The target was the head-tail adaptor protein from Alphaproteobacteria.

Target sequence: MNAGDLIERVAFDAPTAASDGQGGMEEGWTERHACWANFKYLRGGETVQQARLSGRQPVVVTIRVCEAAQAIGRDWRMRDTRRGDIYNVNAIVQTDDRAFLEITATGGVAV

Starting binder sequence: STPKLSEEQKAVLTPEQLKEFEEFQKQAMKLNDPKEVVRRGMNFAVRLKKKHGFSPSKEEKLFAVMEEYLVKARDAVAERVANQ

This is the structural model for those sequences.
Amino acid sequence: MNAGDLIERVAFDAPTAASDGQGGMEEGWTERHACWANFKYLRGGETVQQARLSGRQPVVVTIRVCEAAQAIGRDWRMRDTRRGDIYNVNAIVQTDDRAFLEITATGGVAV
Amino acid sequence: STPKLSEEQKAVLTPEQLKEFEEFQKQAMKLNDPKEVVRRGMNFAVRLKKKHGFSPSKEEKLFAVMEEYLVKARDAVAERVANQ
């Protein structure tokens, strides 16, 4: 993975301060980070019927490591700002060279 | 119009680094592919980091400057191409 492969734009939103241990009365999102990214669209082994029922698109998204990116949590969402797609963040793994984060996310779910 | 670094952004770079950035900018603005502008710009930032050696905090500032600039540079090239 090279930095020049990060040619898409994403934004990461954290749940708002109205986040609640009780179920929110004022749920919302606050954008905490926006950056260049690479998308790898995963197909999975789903049939056409399973894909329709789930409405999900798994991706691995790679971004550069920085202080703001290190704060990204599994309860955040990620937006593809060009296409408008919204993804739930599932997992975050730093690469062996420590320069990148690989984010596993699932798209097609309105948050 | 040609996107420019602000004076605050220029302050992240030494005079030598700024000269290298200006050469990159000149070549990038000749491109007709907005995606290639971004690709070359991100790779330029990596080369600059490797050549000059940046502390972690300076490296983060370098990439923040480049990422912000490249949004503007991509858009400027895309607008120019759309008007051809």

All structures and binding effects were computed rather than measured.

The first step, F24W, enlarged an aromatic residue in helix 2 of the binder, where Phe24 had no persistent contact with the target. When the mutation was introduced, predicted binding improved, and F24W was carried forward. Trp24 made no persistent contact either, so the interface did not explain the gain. The larger ring may have improved packing within the binder.

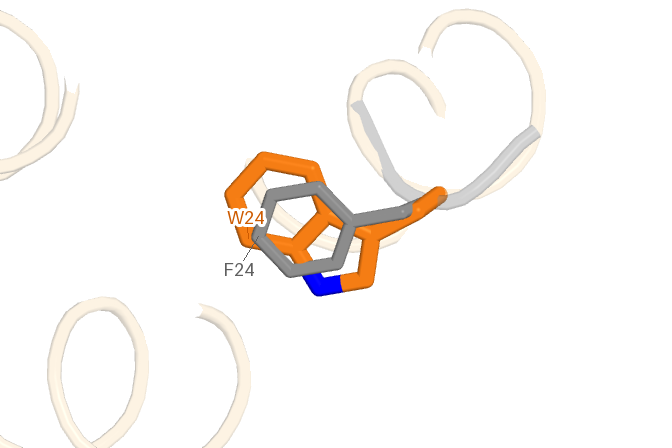
Close-up of F24W, with the old side chain in gray and the new one in orange; target residues, blue in other close-ups, are too distant to be drawn. In every panel, a dashed line is a polar contact in that particular model; the description keeps to bonds found in a majority of the models.

R74Y replaced a helix 4 arginine that lay against target Trp36. The variant's predicted engagement with the target intensified, and it became the best design so far. Tyr74 kept the contact with Trp36 and added one with target Arg82, while binder Lys35 now lay near target Arg83 instead of Arg82. A neutral aromatic ring probably suited this site because it could rest against both a tryptophan and an arginine without charge repulsion.

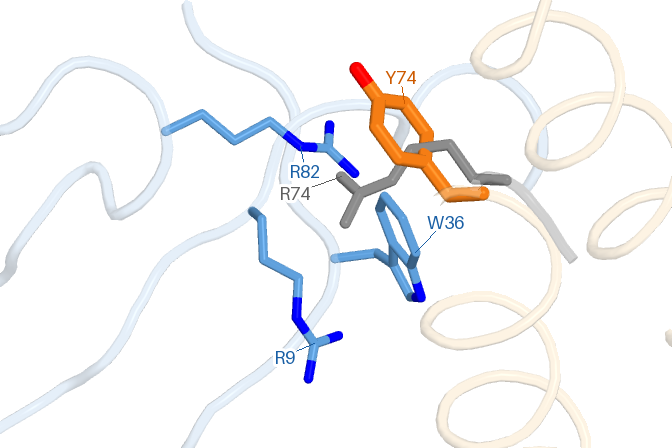
R74Y with target Arg9, Trp36 and Arg82.

A64N placed an amide in helix 4, where Ala64 had no regular contact with the target. The prediction was essentially no change in binding, and the mutation was set aside. Asn64 formed a hydrogen bond to target Arg64, whose salt bridge moved from binder Glu59 to binder Glu67. The polar contacts around this arginine seemed to have been rearranged with little net benefit.

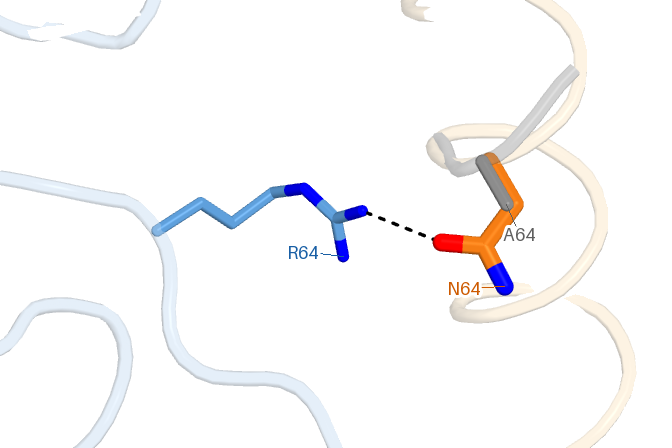
A64N with target Arg64.

K19A removed a charged helix 2 side chain that did not engage the target. Predicted binding held steady, and Lys19 was retained. The alanine also lay outside the interface, consistent with a position that contributed little to recognition.

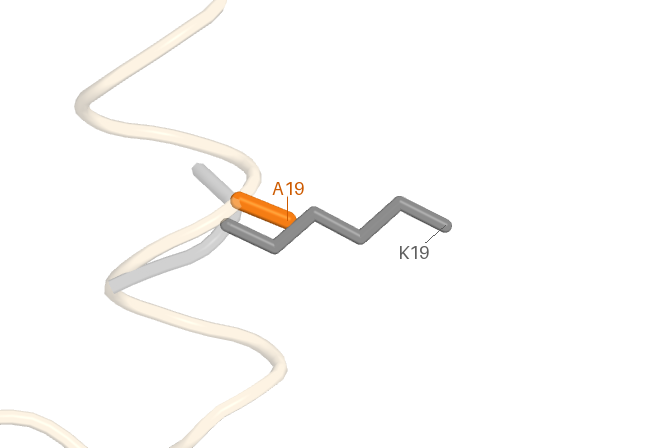
K19A, with no target residue near enough to be drawn.

F63M exchanged a helix 4 ring that rested on target Arg64 for a flexible thioether. Predicted affinity was essentially unaltered, and the best design so far stood. Met63 still lay against Arg64, which again switched its salt bridge from binder Glu59 to binder Glu67. Binder Glu60 lost its contact with target Cys66 and its hydrogen bond to the backbone of target Glu67. Either hydrophobic side chain could apparently cover the arginine, and the other shifts may have offset one another.

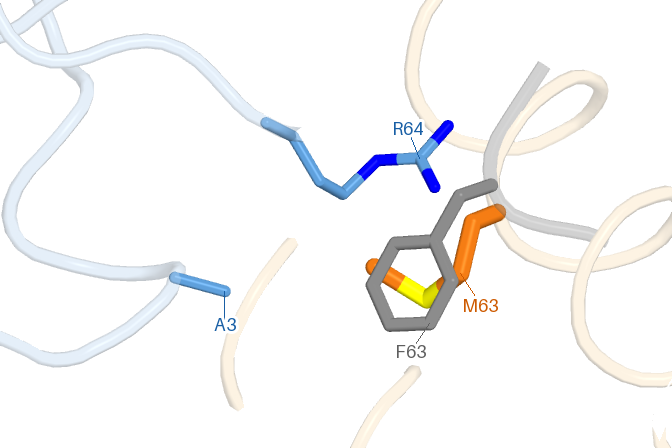
F63M with target Ala3 and Arg64.

E60K/L70F/Y74F altered three positions in helix 4. Glu60 had touched target Cys66 and hydrogen-bonded to the backbone of target Glu67, despite their like charges. Leu70 had rested on target Trp36, and Tyr74 on both Trp36 and Arg82. When these mutations entered the best design so far, predicted binding weakened, and they were discarded. Both phenylalanines preserved the earlier contacts, but Lys60 no longer held the target. Binder Arg39 and Met42 gained contacts with target Ile7 and Trp36, respectively, and the salt bridge of target Arg64 passed from binder Glu59 to binder Glu67. Loss of the Glu60 contacts was a plausible cause, although this step could not separate the three mutations.

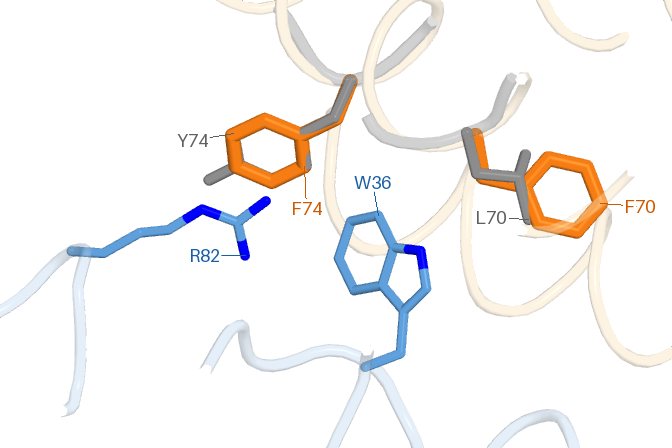
Y74F and L70F with target Trp36 and Arg82.

E60V changed that glutamate alone, putting a small branched hydrophobe in place of the side chain that met target Cys66 and Glu67. The variant's modelled engagement faded, and Glu60 was kept. Val60 made no lasting contact, and the salt bridge between binder Glu59 and target Arg64 disappeared, although binder Arg39 gained a contact with target Ile7. The glutamate's hydrogen bond and packing were probably worth more than relief from the nearby negative charge.

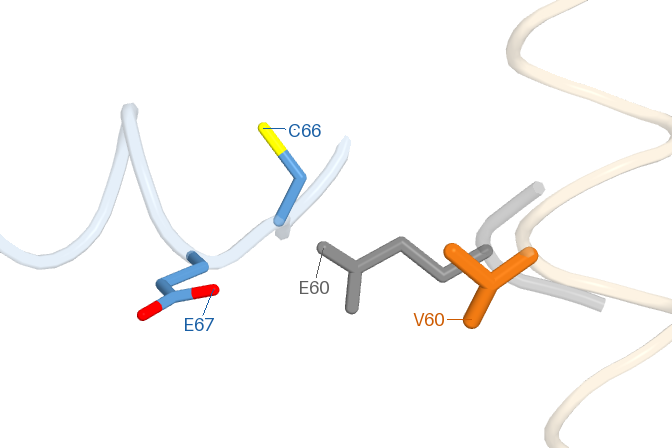
E60V with target Cys66 and Glu67.

H52Y substituted a helix 3 histidine that had no stable partner on the target. The result was no appreciable change in computed binding, and the mutation was not adopted. Tyr52 found no partner either, which probably explained why the different ring mattered so little.

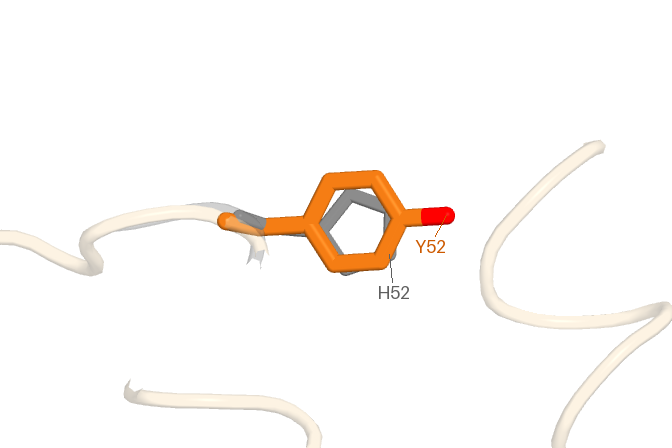
H52Y, with no target residue close enough to appear.

V38K introduced a long, charged side chain into helix 3, where Val38 had nestled against target Ile7 and Trp36. Binding was predicted to stay level, and the valine remained. Lys38 still touched Trp36 and hydrogen-bonded to the backbone of target Ala3 and Leu6, but it gave up Ile7. Among other shifts, binder Glu60 gained a salt bridge to target Arg64, while binder Lys35 lost one to target Glu8 and binder Asn43 lost its hydrogen bond to target Gly4. The gains and losses appeared to cancel.

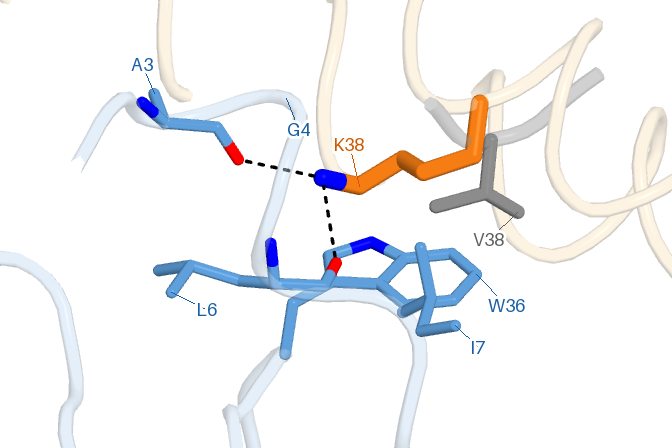
V38K with target Ala3, Gly4, Leu6, Ile7 and Trp36.

R39M/M42D/E60Y involved both contacting helices. In helix 3, Arg39 had lain against target Gly4 and Met42 against target Ala3, while Glu60 in helix 4 had engaged target Cys66 and Glu67. Predicted affinity was severely compromised, and the variant was rejected. It could not be placed reliably on the target, so no new contacts could be assigned. A carboxylate facing the methyl group of Ala3 and the loss of the Glu60 hydrogen bond were possible causes, but no single mutation could be blamed.

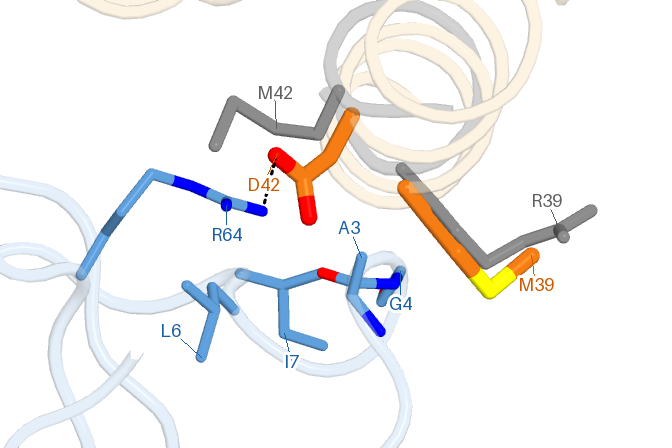
M42D and R39M with target Ala3, Gly4, Leu6, Ile7 and Arg64.

G53K/F63M/A64N combined a loop mutation with two helix 4 mutations already tried singly. Of the original residues, only Phe63 had consistently touched the target, at Arg64. When the three were introduced together, predicted binding improved, and all joined F24W and R74Y in the best design so far. Met63 lay against target Arg64, Asn64 hydrogen-bonded to it, and binder Glu67 took over its salt bridge from binder Glu59. Binder Glu67 also gained a hydrogen bond to the backbone of target Trp36. Lys53 made no regular contact, although replacing a glycine might have stiffened the loop. Because F63M and A64N had each been neutral and G53K had not been tested alone, the gain could have come from the loop or from the combination.

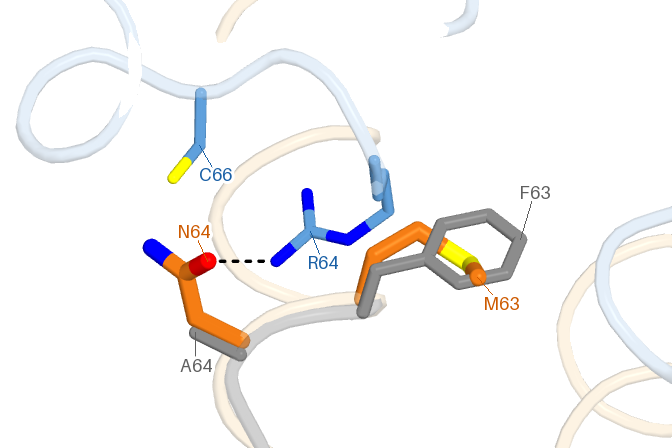
F63M and A64N with target Arg64 and Cys66.

L70K put a lysine in helix 4 where leucine had rested on target Trp36. The variant's predicted engagement fell sharply, and Leu70 was retained. Lys70 still touched Trp36, binder Glu67 gained a salt bridge to target Arg9, and binder Met42 reached target Gly4, but binder Glu60 lost its hold on target Cys66 and Glu67. The cost of partly burying a charge beside the indole ring, perhaps with a shift of the helix, was a likely explanation.

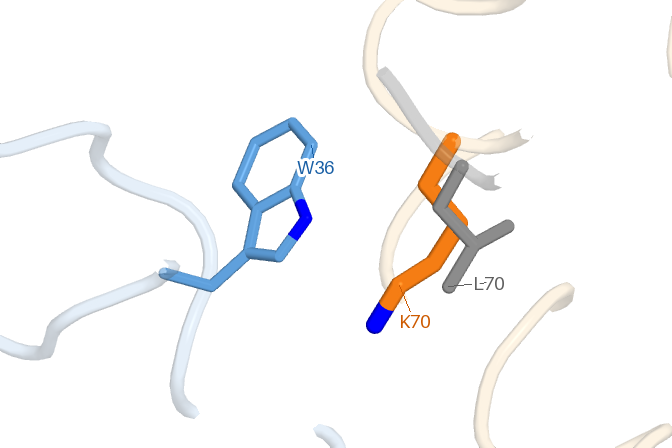
L70K with target Trp36.

K35R/E36I/R40K lay entirely in helix 3. Lys35 had touched target Ile7, formed a salt bridge with target Glu8 and sat near the like charge of target Arg83, whereas Glu36 and Arg40 had no sustained contacts. The outcome was a binder of about the same predicted strength, and it was not carried forward. Arg35 kept only the Ile7 contact, and Ile36 and Lys40 stayed out of the interface. Losing an attraction together with a repulsion may have left the balance intact.

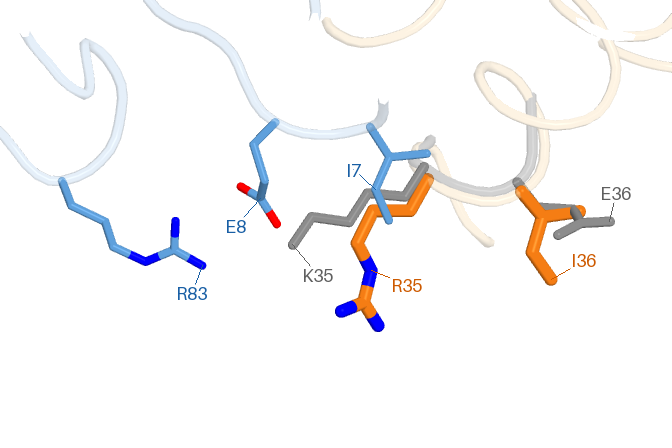
K35R and E36I with target Ile7, Glu8 and Arg83.

T2M changed a loop residue near the binder's N terminus that had no settled contact with the target. Computed binding was steady, and Thr2 stayed in place. Met2 likewise remained unengaged, presumably leaving its added hydrophobic surface with nothing on the target to cover.

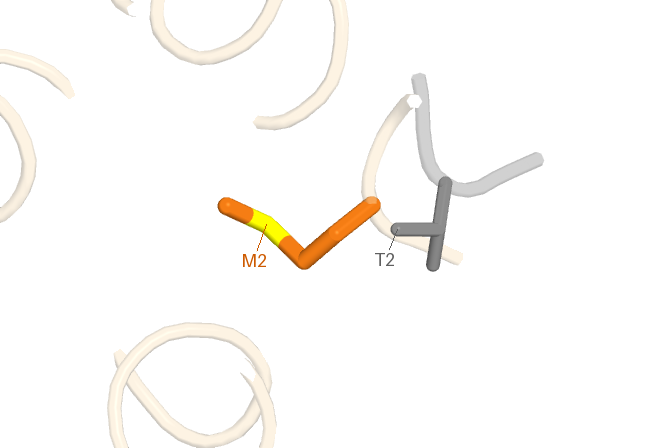
T2M, with no target residue near enough to be shown.

E67D/V71A/Y74R altered three helix 4 residues that all lay against target Trp36. Binder Glu67 had also hydrogen-bonded with that residue and formed a salt bridge to target Arg64, and Tyr74 had touched target Arg82. Modelled affinity was greatly reduced, and the mutations were discarded. No dependable binding geometry emerged from which to read contacts. The shorter aspartate and alanine may have fallen short of their partners, and Y74R reversed an earlier gain, but the share of each mutation was unknown.

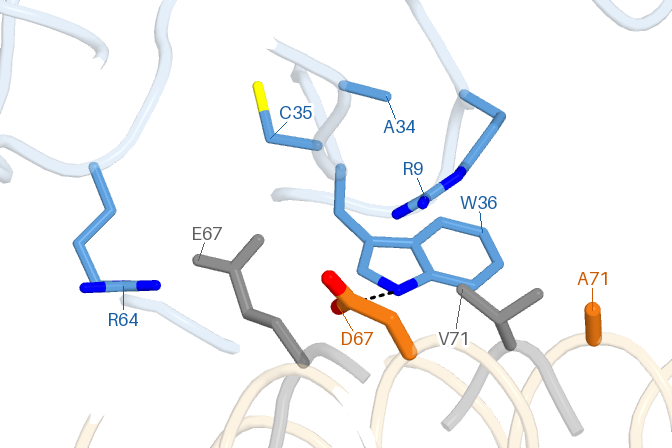
E67D and V71A with target Arg9, Ala34, Cys35, Trp36 and Arg64.

E60L placed a hydrophobe larger than valine at the helix 4 position where glutamate met target Cys66 and the backbone of target Glu67. When it was introduced, binding was predicted to weaken, and Glu60 was again kept. Leu60 only grazed target Arg64, and binder Glu67 lost its hydrogen bond to the backbone of target Trp36. Together with E60V, this suggested that the site depended on a polar group able to accept a hydrogen bond, for which nonpolar bulk was no substitute.

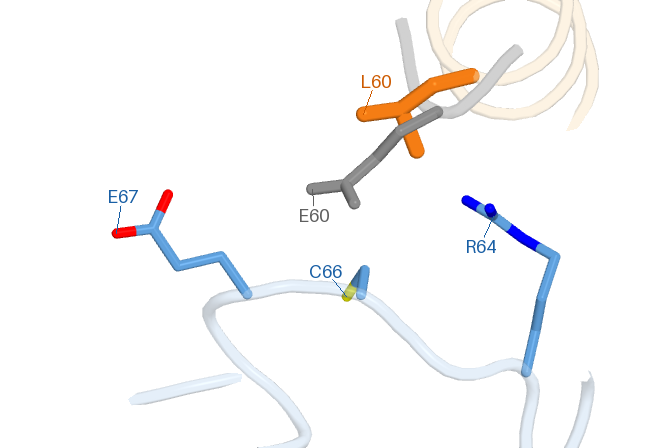
E60L with target Arg64, Cys66 and Glu67.

N43L replaced a helix 3 amide that hydrogen-bonded to the backbone of target Gly4. The variant's predicted engagement remained about the same, and Asn43 was retained. Leu43 rested against Gly4, so nonpolar contact apparently made up for the hydrogen bond here, as it had not at binder position 60.

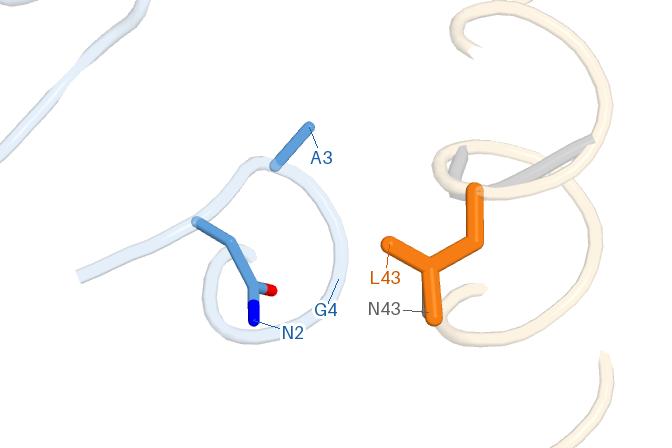
N43L with target Asn2, Ala3 and Gly4.

The best design overall carried F24W/G53K/F63M/A64N/R74Y. It was predicted to bind far better than the starting design, and its interface was modelled with confidence.

Final binder sequence: STPKLSEEQKAVLTPEQLKEFEEWQKQAMKLNDPKEVVRRGMNFAVRLKKKHKFSPSKEEKLMNVMEEYLVKAYDAVAERVANQ

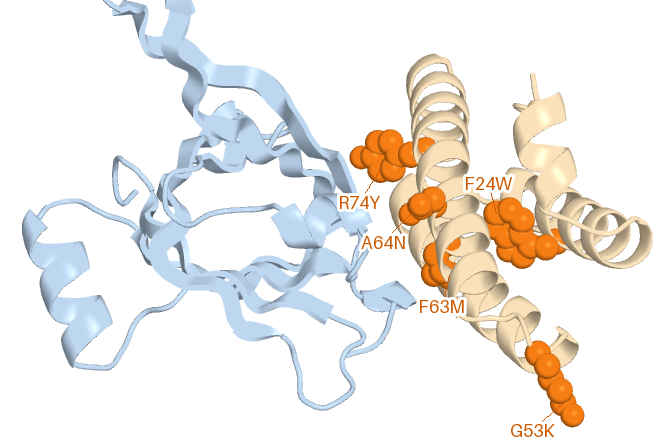
The whole final complex, with the target in pale blue, the binder in pale orange and the side chains that differ from the start as orange spheres.

The predictions favored a binder that surrounded target Trp36 with Val38 from helix 3 and Glu67, Leu70, Val71 and Tyr74 from helix 4. Position 70 was best left hydrophobic, and at position 74 an aromatic ring that also reached target Arg82 was preferred to arginine. Earlier in helix 4, the predictions favored glutamate at position 60, hydrogen-bonded to the target backbone, and an arrangement of Met63, Asn64 and binder Glu67 around target Arg64, whose benefit was seen only in the design that also carried Lys53. Tryptophan was preferred at position 24, although it lay outside the interface.

Helix 3 covered target Ala3, Gly4, Ile7 and Glu8 through Lys35, Val38, Arg39, Met42 and Asn43, and it tolerated the alternatives tried at positions 35, 38 and 43. The changes to avoid were lysine at position 70, nonpolar replacements for Glu60, and the combinations E60K/L70F/Y74F, R39M/M42D/E60Y and E67D/V71A/Y74R, each of which altered several contacting side chains at once.